Mutating an antibody Fv against a GrdX family protein

The site on this GrdX family protein from Bacillota mixes acidic and basic side chains with aromatic and aliphatic ones across helices, strands and loops. An antibody must cover the nonpolar patches while finding partners for the polar groups it buries. Every structure and binding effect described here is computed, not measured.

Target sequence: MYGEFFILSNNPAIIANYNKVEAVNGDLLAVLNTARDYIHLGHKLLTHPLVGSVKPNETPYKSVIVCKEITGLDHESLSVIEGSLKVAKKMLEERPLPEWNERIKQDFQVIDQSLLDSALKSLSVY

Starting Fv: VH: QVQLVQSGAEVKKPGASVKVSCKASGYTKTNNRIHWVRQAPGQGLEWMGTIIPFIDATNYAQKFQGRVSMTRDTSTSTVYMELSSLRYEDTAVYYCARTERYYDSGGNYIGLINIGYWGQGTLVTVSS VL: QSVLTQPASVSGSPGQSITISCTGTSSDIGLSDYLSWYQQHPGKAPKLMIYEVSKRLSGVSSRFSGSKSGNTASLTISGLQAEDEADYYCFSIDENGYLVFGGGTKLTVL

Antibody residues are marked HC (heavy chain) or LC (light chain), and unmarked residues belong to the target. Numbering is sequential along each chain. Each mutant is built on and compared with the working design, the best so far.

Mutant 1. HC Ile52Val shows essentially unchanged predicted binding. The CDR-H2 isoleucine only grazes target Tyr38, and the shorter valine makes no lasting contact, so little appears to be at stake. The working design keeps isoleucine.

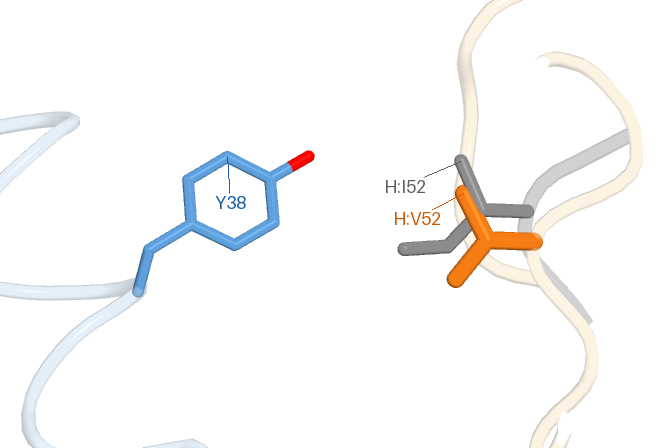
HC Ile52Val beside target Tyr38, with the old side chain gray, the new one orange and target residues blue. The close-ups each come from a single predicted structure, whose polar contacts are dashed; a bond that most other predictions lack is treated as absent in the text.

Mutant 2. For HC Gly111His, the computed verdict is strongly stabilizing for binding. Glycine in CDR-H3 hardly reaches the helical target residue Asp37, whereas histidine hydrogen-bonds to it. HC Ile55 also gains packing against Lys20. The imidazole probably helps by giving the carboxylate a partner where there was no side chain. This becomes the working design.

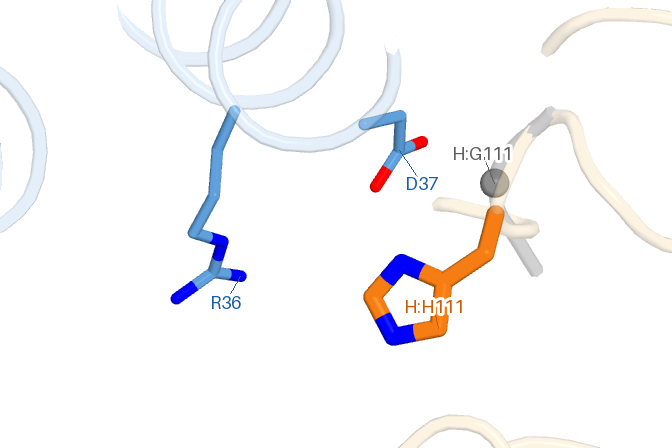
HC Gly111His with target Arg36 and Asp37.

Mutant 3. Next is HC His111Arg, which is predicted to hurt binding badly. Arginine replaces the hydrogen bond with a salt bridge and packing against Asp37, but brings its positive charge close to target Arg36. HC Tyr109 also loses packing on Asp37, and HC Ile52 on Tyr38. Repulsion and disturbed neighbors plausibly outweigh the new ion pair. Histidine stays.

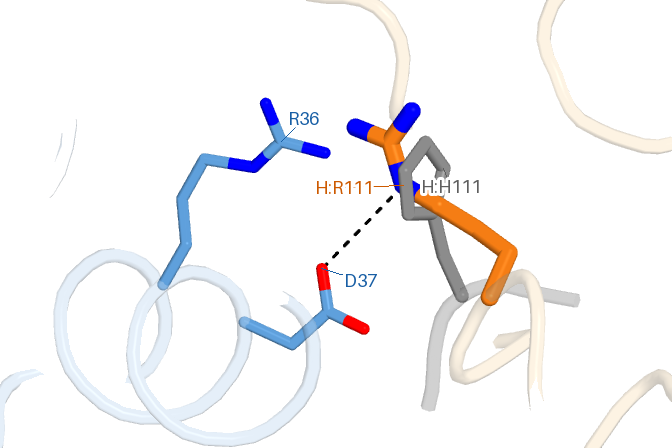
HC His111Arg with target Arg36 and Asp37.

Mutant 4. HC Tyr109Trp is predicted to benefit binding. The CDR-H3 tyrosine lies against Asn33 and Asp37 and hydrogen-bonds to the latter. Tryptophan keeps a hydrogen bond to Asp37 while spreading over Ala30, Asn33 and Thr34, and HC Thr30 picks up Asn25. The indole seems to cover more helix without giving up a donor. The mutation is carried forward.

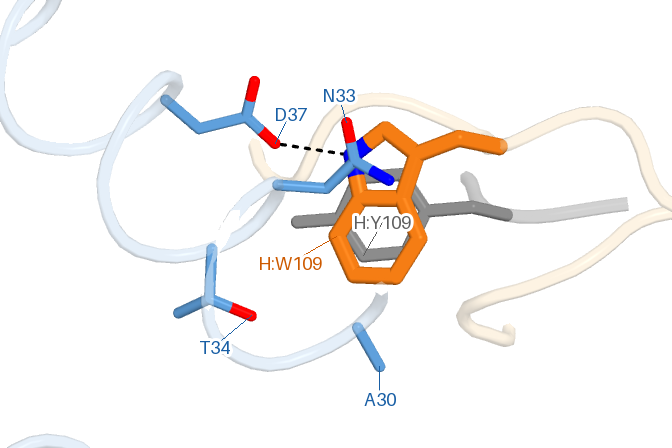
HC Tyr109Trp with target Ala30, Asn33, Thr34 and Asp37.

Mutant 5. With HC His111Ile, the antibody is expected to bind far less strongly. Histidine both packs against Asp37 and hydrogen-bonds to it, while the mutant yields no reliable model of the complex. A branched hydrocarbon may be a poor neighbor for a carboxylate it cannot hydrogen-bond to. The working design stands.

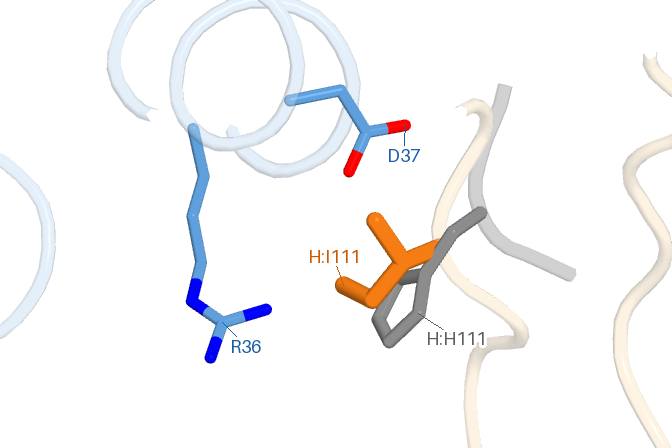
HC His111Ile with target Arg36 and Asp37.

Mutant 6. HC Arg33Thr shows greatly reduced binding in the model. The CDR-H1 arginine lies against Tyr38 and hydrogen-bonds to it, but threonine only skims it, probably for lack of reach. HC Arg101 gains a salt bridge to Glu22, while HC Tyr102 loses its packing on Val24 and Asn25, and HC His111 its packing on Asp37. Arginine is retained.

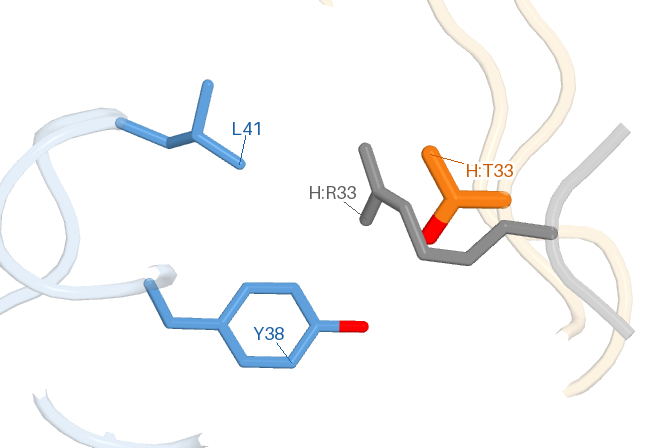
HC Arg33Thr with target Tyr38 and Leu41.

Mutant 7. For HC Trp109Glu + HC Leu112Phe + LC Tyr34Glu + LC Glu95Ile, the predicted effect on binding is strongly destabilizing. The first three original residues all hydrogen-bond to Asp37, HC Leu112 through its backbone, while LC Glu95 only brushes Gly72 and Leu73. No dependable pose emerges for the mutant. Placing new carboxylates near Asp37 could be repulsive, but the individual effects cannot be separated. None is kept.

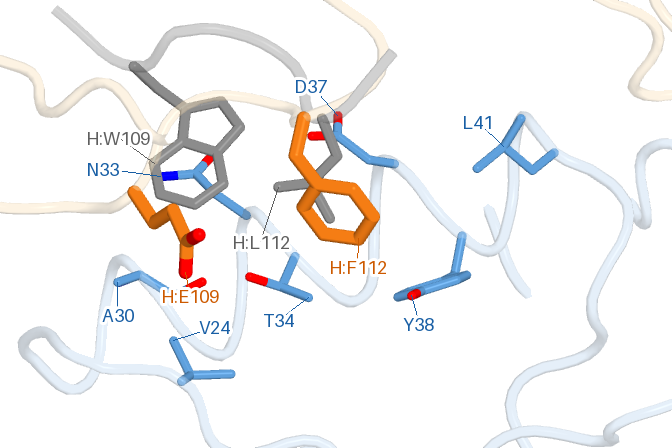
HC Trp109Glu and HC Leu112Phe, laid onto the earlier design's pose, with target Ala30, Asn33, Thr34, Asp37 and Tyr38.

Mutant 8. Consider LC Leu99Tyr, which is predicted to hurt binding. The CDR-L3 leucine makes only glancing contact with target Leu41. Tyrosine packs against it, while HC Tyr102 loses Val24. The added packing brings no net gain, and the contacts do not clearly say why. Leucine stays.

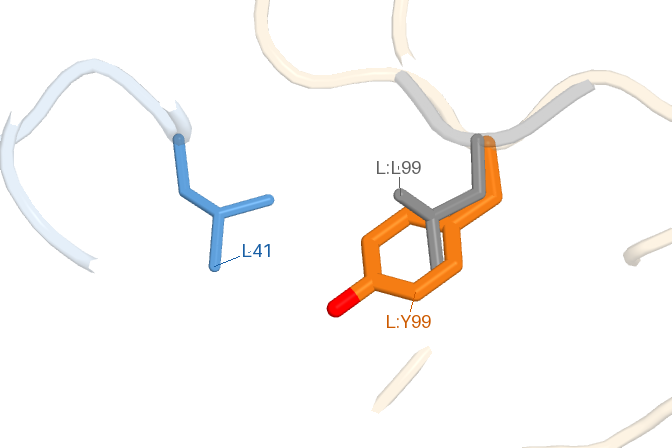
LC Leu99Tyr with target Leu41.

Mutant 9. HC Lys29Tyr + HC Tyr102Ala + HC Trp109Val + LC Ile93Val is predicted to be highly detrimental to binding. HC position 29 loses its hydrogen bonds to the Ile15 and Tyr18 backbone, and HC 102 its packing on Val24 and Asn25. Valine at HC 109 merely skims the helix, and LC 93 moves from Leu41 to His40. The pose shifts, with HC Phe54 gaining contacts and HC Tyr103 leaving Ala30. The combined losses probably matter, though no single mutation can be blamed. The set is dropped.

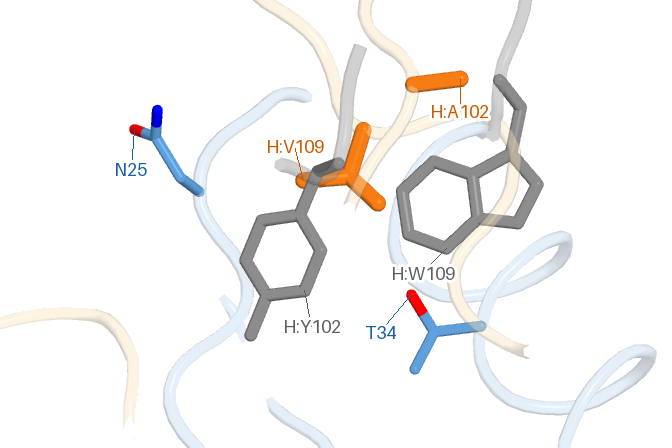
HC Trp109Val and HC Tyr102Ala with target Asn25 and Thr34, the old binder laid onto the new pose.

Mutant 10. With HC Thr30Trp + HC Arg33Phe + HC Ile52Val + LC Tyr34Glu, binding is expected to be much weaker. Tryptophan loses the threonine's contacts with Ala23 and Asn25. Phenylalanine packs on Asp37, Tyr38 and Leu41 but cannot replace arginine's hydrogen bond, and valine still meets Tyr38. Glutamate trades a hydrogen bond to Asp37 for a salt bridge to Arg36. In the shifted pose, HC Lys29 and HC Tyr102 also lose contacts, so the gains may come at the expense of the overall fit. The working design is unchanged.

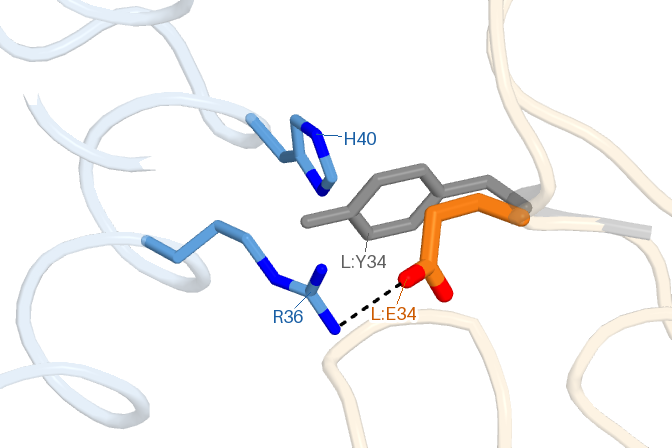
LC Tyr34Glu with target Arg36 and His40, the old binder laid onto the new pose.

Mutant 11. LC Leu99Asn shows sharply reduced predicted binding. Both side chains make only marginal contact with Leu41, but HC Tyr103 loses its hydrogen bonds to Asp27 and the Ala30 backbone. The local contacts do not explain this, and the effect may be indirect. Leucine is retained.

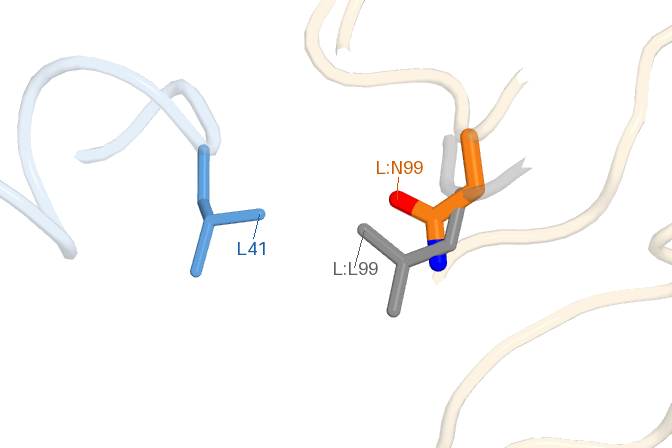
LC Leu99Asn with target Leu41.

Mutant 12. For HC Arg33Ser + HC His111Ser + LC Tyr34Ala + LC Gly97Ala, the computed verdict is destabilizing for binding. HC position 33 lets go of Tyr38, and both HC 111 and LC 34 lose their hydrogen bonds to Asp37, although LC Ala34 still packs on His40. LC 97, formerly grazing His40 and Leu41, now rests on Gly72 in a shifted pose. The lost polar contacts are a likely collective cause. Nothing is carried forward.

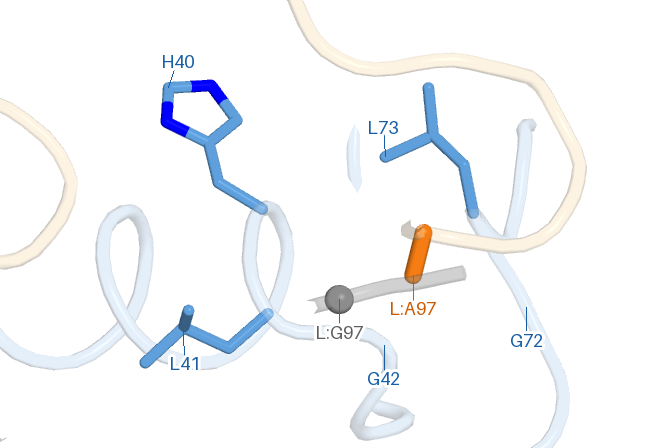
LC Gly97Ala with target His40, Leu41, Gly72 and Leu73.

Mutant 13. Next is LC Tyr34Ser, predicted to hurt binding severely. The CDR-L1 tyrosine hydrogen-bonds to Asp37 and lies against Asp37 and His40. With serine, the complex cannot be modelled with confidence. Serine keeps a hydroxyl but may be too short to fill this space. Tyrosine stays.

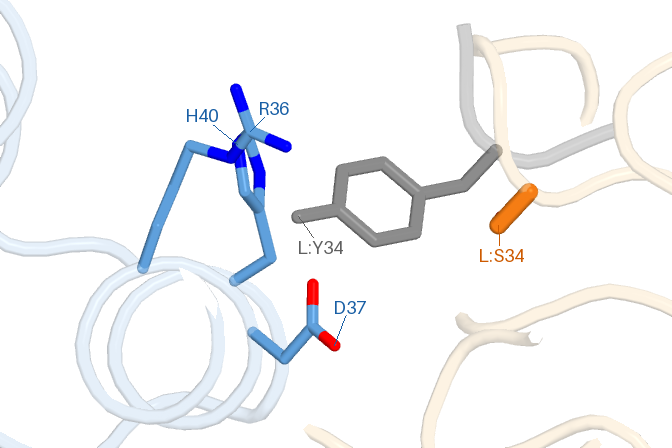
LC Tyr34Ser with target Arg36, Asp37 and His40.

Mutant 14. LC Leu99Arg is predicted to be very detrimental to binding. Leucine sits at the edge of Leu41, and the arginine mutant gives no trustworthy pose. Since tyrosine and asparagine also fare worse, this position may need an aliphatic side chain to support the surrounding loops. The mutation is discarded.

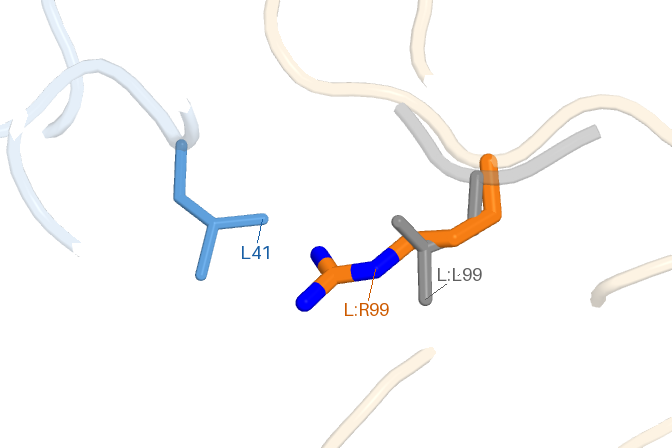
LC Leu99Arg, laid onto the earlier design's pose, with target Leu41.

Mutant 15. With HC Tyr103Met, the antibody is expected to bind much less strongly. The CDR-H3 tyrosine packs on Ala30 and hydrogen-bonds to its backbone and to Asp27. Methionine holds no stable contact, and HC Thr30 and HC Tyr102 both lose Asn25. The phenol probably anchors this part of the loop in a way a flexible thioether cannot. Tyrosine is retained.

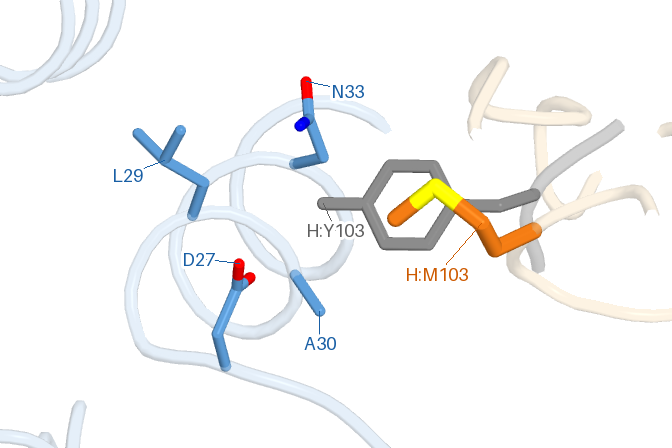
HC Tyr103Met with target Asp27, Leu29, Ala30 and Asn33.

Mutant 16. HC Lys29Arg + HC Tyr102Asn + LC Leu31Asp + LC Tyr34Gln shows improved predicted binding. Arginine keeps a hydrogen bond to the Ile15 backbone, exchanges the one to Tyr18 for one to the Val21 backbone, and packs on Ile15. Asparagine replaces packing on Val24 and Asn25 with a hydrogen bond to the Asn25 backbone. LC 31 has no persistent contact before or after. Glutamine gives up Asp37 and only brushes His40, but HC His111 now packs against and hydrogen-bonds to His40, perhaps compensating. HC Leu112 trades Thr34 for Leu41. The credit belongs to the set, which becomes the working design.

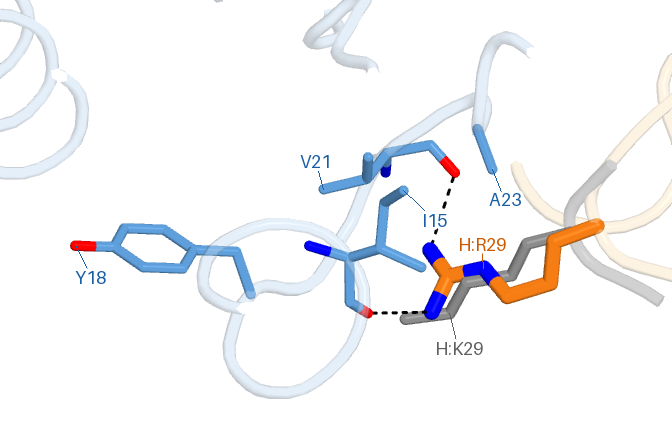
HC Lys29Arg with target Ile15, Tyr18, Val21 and Ala23.

Mutant 16 is the best design overall, with a confidently modelled interface and much better predicted binding than the start. It carries HC Lys29Arg + HC Tyr102Asn + HC Tyr109Trp + HC Gly111His + LC Leu31Asp + LC Tyr34Gln.

Final Fv: VH: QVQLVQSGAEVKKPGASVKVSCKASGYTRTNNRIHWVRQAPGQGLEWMGTIIPFIDATNYAQKFQGRVSMTRDTSTSTVYMELSSLRYEDTAVYYCARTERNYDSGGNWIHLINIGYWGQGTLVTVSS VL: QSVLTQPASVSGSPGQSITISCTGTSSDIGDSDQLSWYQQHPGKAPKLMIYEVSKRLSGVSSRFSGSKSGNTASLTISGLQAEDEADYYCFSIDENGYLVFGGGTKLTVL

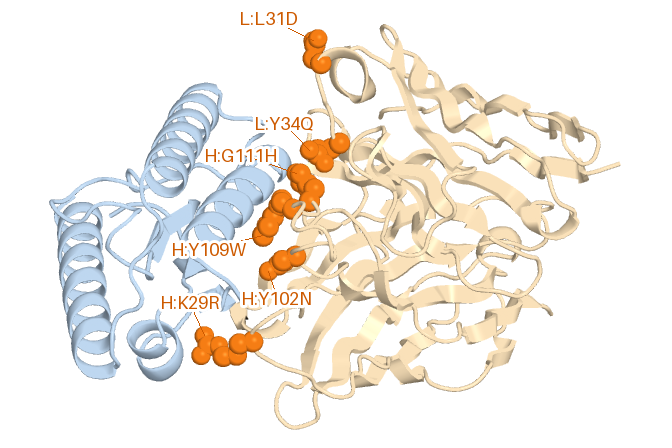
The whole final complex, with the target pale blue, the antibody pale orange and side chains that differ from the start as orange spheres.

The predictions favor an interface centered on CDR-H3 and the target helix from Ala30 to Leu41. Asp37 is best served by ring-borne hydrogen-bonding groups, HC Trp109 and HC His111, together with the HC Leu112 backbone. HC Tyr103 supplies a ring for Ala30 and a hydroxyl for Asp27, and the long HC Arg33 reaches Tyr38. Aliphatic HC Leu112, HC Ile113 and LC Ile93 cover Leu41. At the edge, backbone hydrogen bonds from HC Arg29 and HC Asn102 are favored, though only as part of a set.

The models argue against arginine or isoleucine at HC 111, shortening HC Arg33, removing the phenol at HC 103, and replacing LC Leu99 with tyrosine, asparagine or arginine. LC 34 depends on context: serine alone is costly, while glutamine is accommodated alongside other mutations. A new salt bridge is not enough here, especially one that brings positive charge close to target Arg36.